Student: A lysine on one of the target's strands meets both a helix and a strand of the binder. The target comes from an Alcaligenaceae protein of the four-carbon acid sugar kinase family, and its sequence is: MKPTIAIVADDLTGSGDTAVQFVRAGWCTHLSIGGADEALSGPAHDGVEVLAVTTNSRALSAADAADVIRGNVRQLRDAGVTRLYKKVNG

The starting minibinder is: QDDDDDERLERNLLIFLEILDEIGDGLEVFVAVDKDDEEKKAFWQKLIEDFKENNGIRIELIVI

Co-folded model of the target and the binder:
Amino acid sequence: MKPTIAIVADDLTGSGDTAVQFVRAGWCTHLSIGGADEALSGPAHDGVEVLAVTTNSRALSAADAADVIRGNVRQLRDAGVTRLYKKVNG
Amino acid sequence: QDDDDDERLERNLLIFLEILDEIGDGLEVFVAVDKDDEEKKAFWQKLIEDFKENNGIRIELIVI
């Protein structure tokens, strides 16, 4: 079973705060400290329903941030994610 | 520098929305904002609505 829901935030505070909402609602949630590449390359995530990733893009230039965010969204989509939660602040 | 933070957040969301326009077909998207930012909810909603009218991506604002 692969996660079909992902959370994307600029930093760990944002991704963690959002992930807590899913945990409190009863979803099996994995919080990564890194981006989609790090989160998806580990051992199988059997039973995980929600994957929270951190882009670490807050301090980057607009162009560099766009590259990082694009890569993360593409990887999550290609991994089977169909529902995406973007945390605005954090 | 609170004004810089708001402008940075707006720019970050706009970048994200443009990426969705590029590769977001088939995704259902939720933009999450804190309750502490509720007075800015209308501002975020307008950015989302303007983007939705130019593409068919399912995108909604939620407060957490």
């Amino acid at each position: 079973m692969k996660p079909t829901i992902a959370i994307v935030a600029d930093d760990l505070t944002g991704s963690g705060d959002t992930a807590v909402q899913f945990v409190r609602a009863g979803w099996c949630t994995h919080l990564s400290i890194g981006g989609a590449d790090e989160a998806l390359s580990g051992p199988a995530h059997d039973g995980v329903e929600v994957l929270a990733v951190t882009t670490n893009s807050r301090a980057l230039s607009a162009a560099d941030a766009a590259d990082v965010i694009r890569g993360n969204v593409r990887q999550l989509r290609d991994a089977g994610v169909t529902r995406l939660y973007k945390k605005v602040n954090g | 520098q609170d004004d810089d933070d708001d402008e940075r957040l707006e720019r970050n969301l706009l970048i994200f929305l443009e990426i969705l326009d590029e590769i977001g077909d088939g995704l259902e998207v939720f933009v999450a904002v804190d309750k502490d930012d509720e007075e800015k909810k209308a501002f975020w909603q307008k950015l989302i609505e303007d983007f939705k009218e130019n593409n068919g991506i399912r995108i909604e604002l939620i407060v957490i």

How do they fit together?

Tutor: That lysine is target K86. Its backbone pairs with the binder's first strand, extending the target's sheet. The binder's first helix lies alongside, with N12 hydrogen-bonding to K86, F16 resting against it, and I19 and I23 touching a target helix. All structures and binding changes here are computed predictions, not observations.

Student: The starting design is the current lead. Is there any binding benefit from the binder replacements L20->Q, E28->D and F30->K?

Tutor: None; they are a large predicted liability. Strand positions 28 and 30 keep their backbone pairing, but K30 puts a positive charge near target R83, where repulsion may hurt. Helix position 20 also loses its faint contact with target L84.

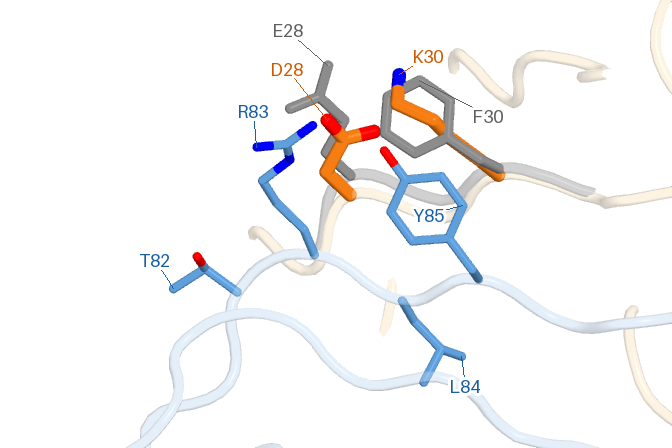
F30->K and E28->D beside target T82, R83, L84 and Y85, with old side chains gray, new ones orange and target residues blue. Only one of the repeated predictions is pictured each time, with dashes for its possible hydrogen bonds; the discussion ignores those that don't recur across predictions.

Student: Do N12->G, I19->L and D37->E compromise recognition of the target?

Tutor: Yes, predicted recognition falls. Glycine gives up N12's hydrogen bonds to target D10 and K86 and may loosen the helix, while L19 no longer reaches target V73. A new loop contact from E37 to target G90 apparently cannot compensate.

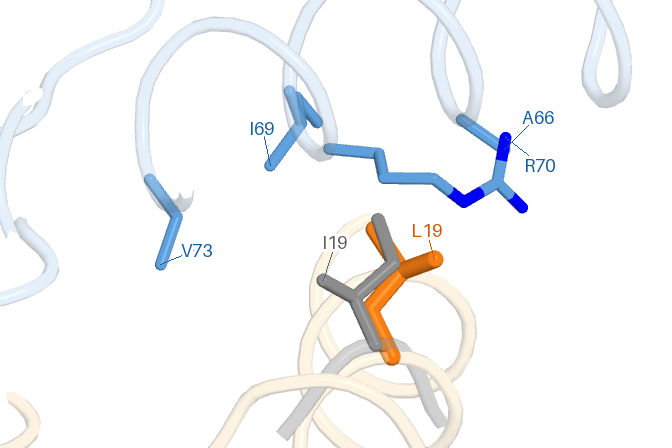
I19->L with target A66, I69, R70 and V73.

Student: True or false: relative to the current lead, D5->N, I23->L and A32->V would favor binding.

Tutor: False; predicted binding is about the same. L23 keeps isoleucine's contacts with target V73, R74 and R77. On the strand, V32 adds side-chain contact with target Y85 and K86, but binder I64 leaves target T18. The starting design stays.

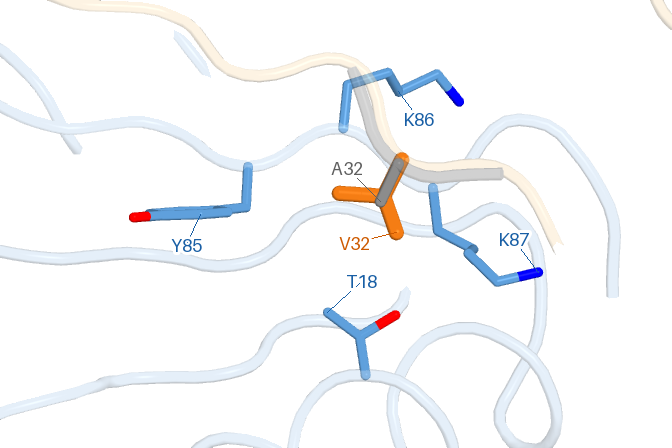
A32->V with target T18, Y85, K86 and K87.

Student: Does binding gain anything from I19->L, F30->G and V31->E?

Tutor: No, the prediction is far worse, with no reliable bound arrangement to inspect. Glycine removes the ring that lay on target Y85 and suits strands poorly, so it may weaken the pairing, but the other replacements could contribute too.

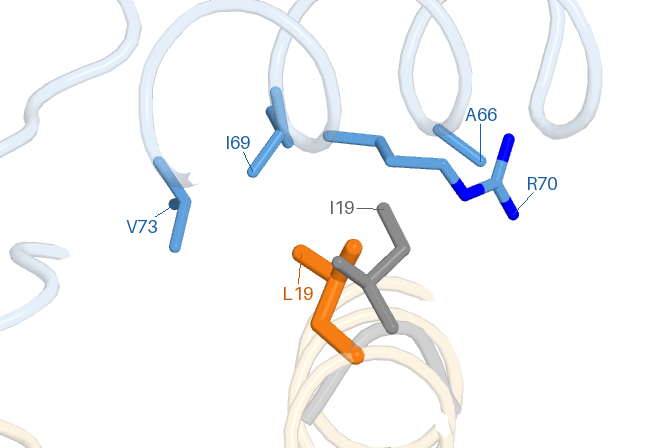
I19->L with target A66, I69, R70 and V73.

Student: Is recognition compromised by L27->S, L47->V and I64->L?

Tutor: No, it is essentially unaffected in the model. Loop position 27 trades contact with target T82 for a hydrogen bond to target R77. L64, on the second strand, still meets target T18, Q21 and K87, and position 47 stays off the interface.

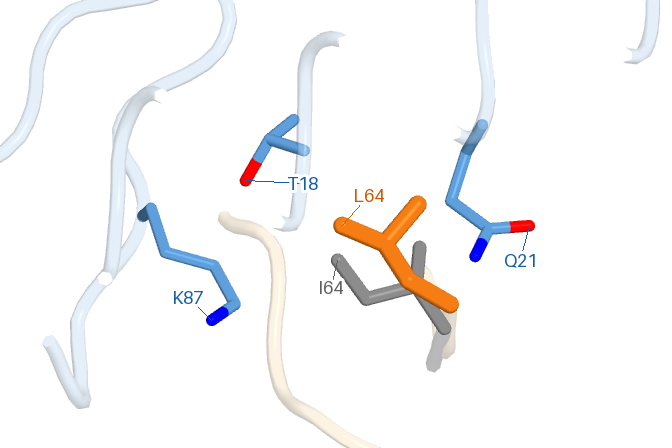
I64->L with target T18, Q21 and K87.

Student: True or false: R11->K, L20->F and L27->Q would favor binding.

Tutor: False; predicted binding hardly moves. Even the larger F20 only grazes target L84, and K11 makes no lasting contact. Q27 lies against target T82 and L84, suggesting that this loop position accepts polar side chains.

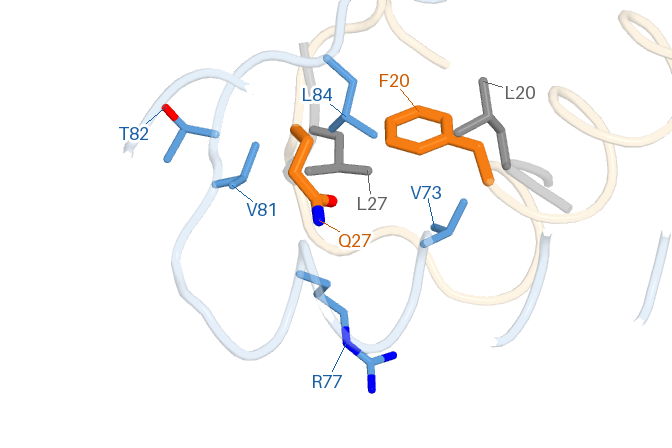
L27->Q and L20->F with target V73, R77, V81, T82 and L84.

Student: Any binding benefit from N12->L, L20->V and I23->L?

Tutor: Yes, a predicted benefit, and this candidate becomes the current lead. L12 exchanges hydrogen bonds for packing against target D10 and R58. V20 stays marginal, L23 keeps the old contacts, and binder F16 now reaches target V8 and V73. Closer nonpolar packing may explain the gain, though no replacement is isolated.

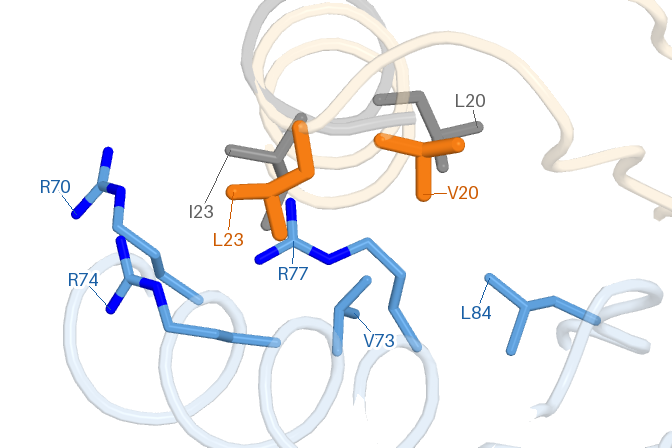
I23->L and L20->V with target R70, V73, R74, R77 and L84.

Student: Do F16->Q, E28->I and V31->M compromise recognition?

Tutor: Yes, severely in the prediction, which yields no trustworthy complex. In the current lead, F16 fills a largely nonpolar pocket formed by target V8, I69, V73, L84 and K86. Glutamine would plausibly fill it poorly, though the strand changes too.

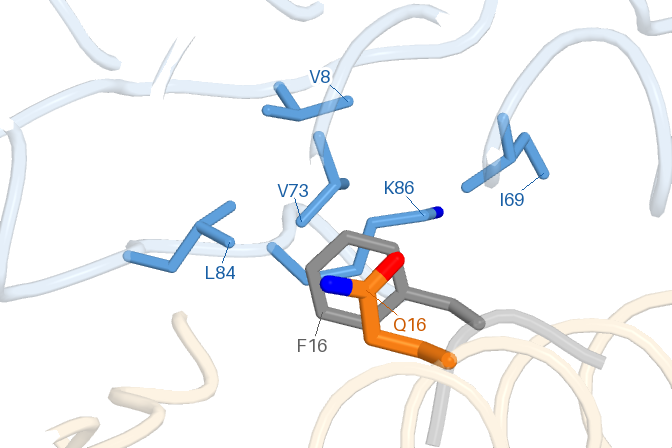
F16->Q with target V8, I69, V73, L84 and K86.

Student: True or false: R11->K, F16->W and L23->A would favor binding.

Tutor: False; they strongly disfavor predicted binding. W16 touches the same pocket, but its bulk may displace the helix, since binder L12 leaves target D10 and R58. Short A23 also loses target V73 and R74, while K11 rests on target A62.

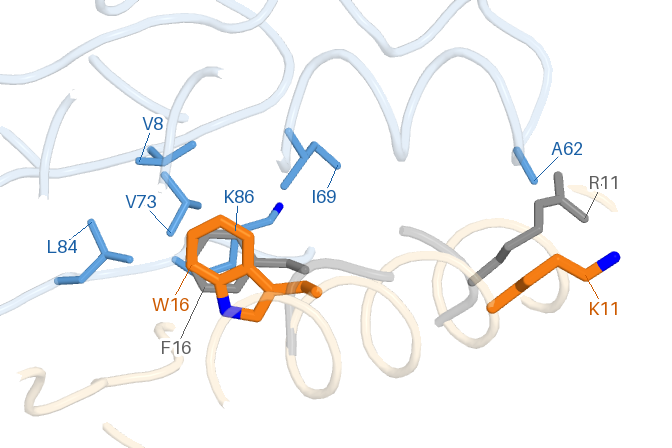
F16->W and R11->K with target V8, A62, I69, V73, L84 and K86.

Student: Would binding benefit from F16->Y, G26->Q and E28->M?

Tutor: No, they are a large predicted liability, and the binder's placement is uncertain. Tyrosine would bring a hydroxyl into the greasy pocket, and losing G26 could strain the loop before the pairing strand. Both explanations are conjecture.

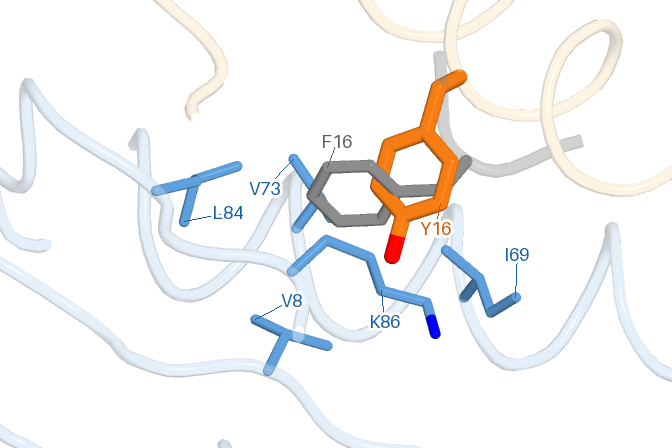
F16->Y with target V8, I69, V73, L84 and K86.

Student: Does recognition suffer with I19->D, F30->M and I64->Y?

Tutor: Yes, predicted recognition drops sharply. D19 forms a salt bridge with target R70 but abandons target A66, I69 and V73, probably a poor trade on that nonpolar patch. M30 loses target R83, and Y64 loses target K87.

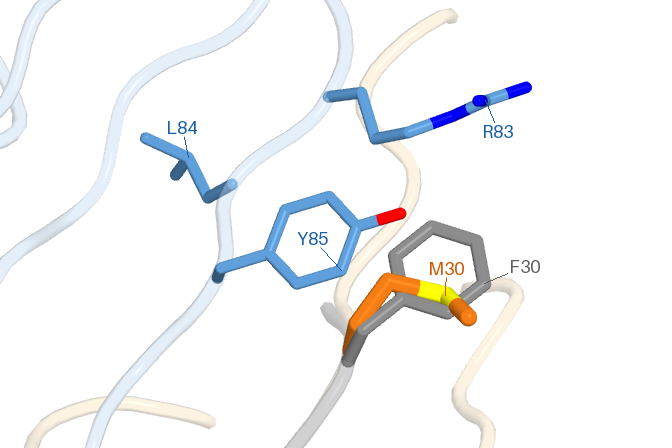
F30->M with target R83, L84 and Y85.

Student: True or false: G24->A, A32->V and E53->K would favor binding.

Tutor: False; binding is expected to stay much the same. A24 in the loop gains target R77 as binder L27 loses it. V32 gains target Y85 as binder I62 loses it, so these exchanges may cancel. Position 53 stays clear of the target.

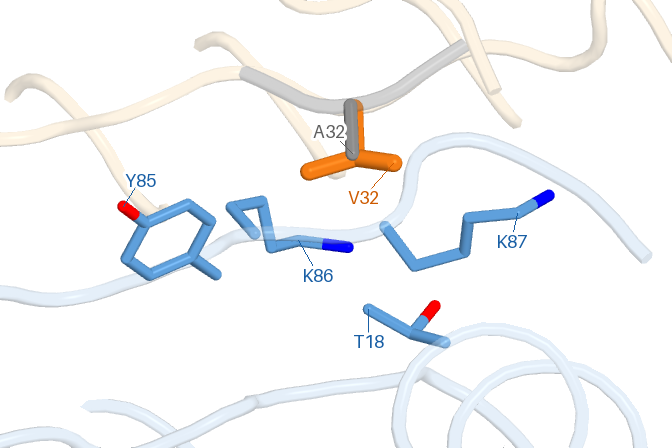
A32->V with target T18, Y85, K86 and K87.

Student: Is there a binding benefit from V20->Y, V29->R and I64->N?

Tutor: None; the prediction is much worse and offers no dependable binding geometry. V20 and V29 only brush the target, near its L84, so bulky polar substitutes might disturb the binder's own core. Asparagine also removes the nonpolar side chain lying against target T18, Q21 and K87.

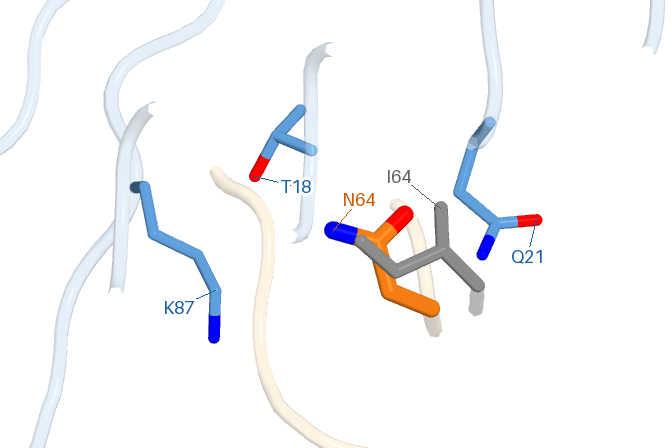
I64->N with target T18, Q21 and K87.

Student: Do L9->R, F30->M and D37->N compromise recognition?

Tutor: Yes, modelled recognition weakens. R9 on the helix loses leucine's contact with target V88, and N37 drops the hydrogen bond to target N89. M30 again keeps target Y85 but loses R83, suggesting that methionine covers this strand less well than a flat ring.

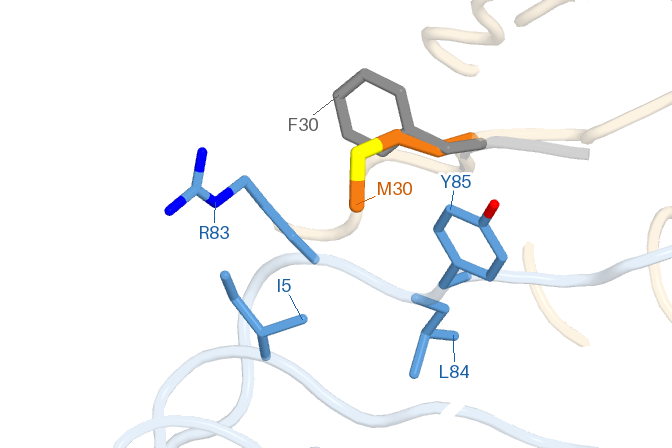
F30->M with target I5, R83, L84 and Y85.

Student: True or false: R8->I, L9->S and A32->V would favor binding.

Tutor: True, by the prediction, and this candidate becomes the current lead. I8 keeps the contact with target R58 without placing a like charge beside it. S9 hydrogen-bonds to that arginine and to the backbone of target N89. V32 adds its familiar packing, but both earlier candidates carrying it came out level, so the helix replacements or the combination probably matter.

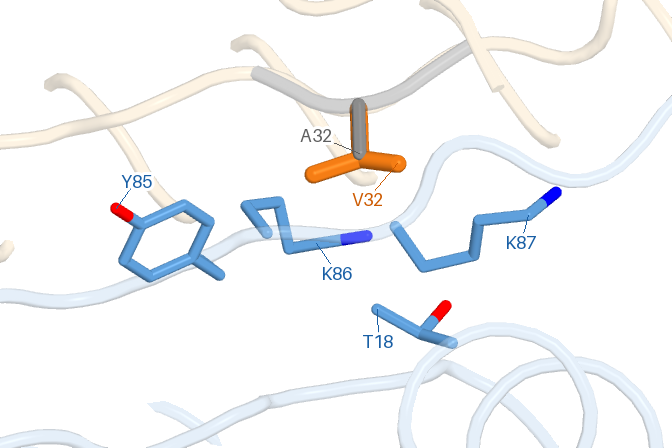
A32->V with target T18, Y85, K86 and K87.

Student: Any binding benefit from V29->I, W44->F and I64->L?

Tutor: None; they are a predicted liability. I29 settles against target L84, and F44, on the second helix, keeps target V88, but L64 loses target K87. Since I64->L appeared in a neutral candidate earlier, these contacts leave the cause unclear.

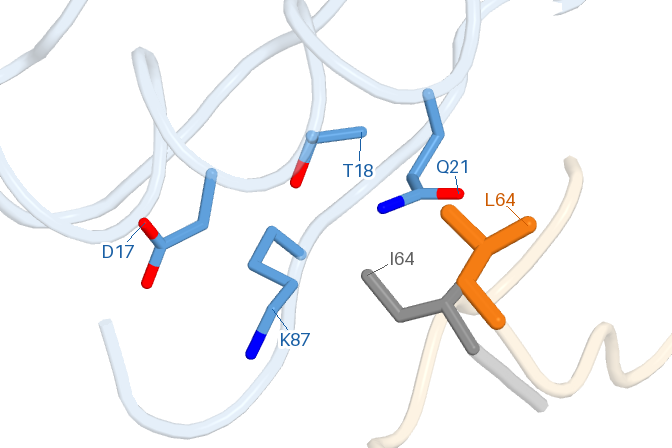
I64->L with target D17, T18, Q21 and K87.

Student: Do L13->W, F30->W and K40->S compromise recognition?

Tutor: Yes, heavily, according to the model. W13 adds target K86, W30 keeps phenylalanine's contacts, and S40 loses a faint touch on target G90. Binder S9 loses its bond to target N89, and binder I15 leaves target I69, so the larger rings may push the helix out of position.

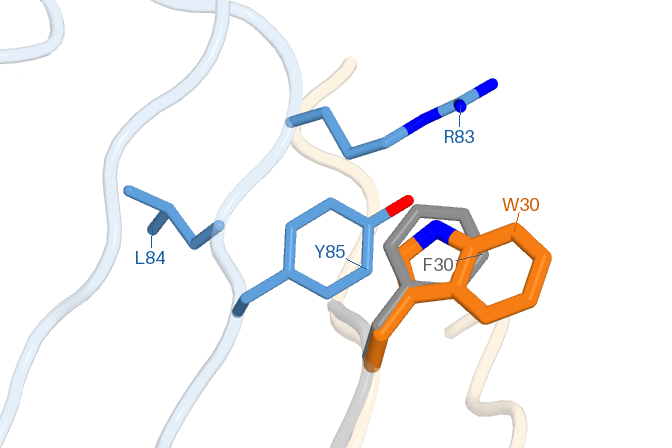
F30->W with target R83, L84 and Y85.

Student: Which design is best overall?

Tutor: The current lead, carrying N12->L, L20->V and I23->L together with R8->I, L9->S and A32->V. Its predicted binding is far better than the starting design's, and its interface is modelled with confidence. Its sequence is: QDDDDDEISERLLLIFLEIVDELGDGLEVFVVVDKDDEEKKAFWQKLIEDFKENNGIRIELIVI

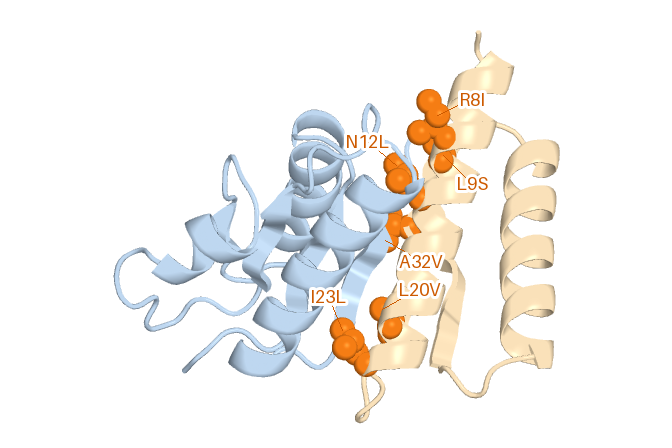
The whole final complex, with the target pale blue, the binder pale orange and side chains that differ from the start as orange spheres.

Student: What does this target want from a binder?

Tutor: The predictions favor a strand and a helix working together. Binder positions 28, 30 and 32 pair through their backbones with the target strand from T82 to V88. Phenylalanine suits position 30, over target R83 and Y85, and alanine or valine suits 32. D34 forms a salt bridge with target K87, and I64 packs beside it.

On the binder's helix, they favor F16 in the nonpolar pocket, I19 against the target helix, and leucine or isoleucine at 23, with E22 meeting target R70. Near target R58, the preferred combination is nonpolar I8 and L12 with a small, hydrogen-bonding S9. Loop position 27 is more forgiving.

The predictions argue against polar or larger side chains at 16, an acid at 19, a stub at 23, and glycine, lysine, methionine or tryptophan at 30. Every candidate that changes 16, 19 or 30 fares worse, though always with other replacements alongside, so each individual preference remains an inference.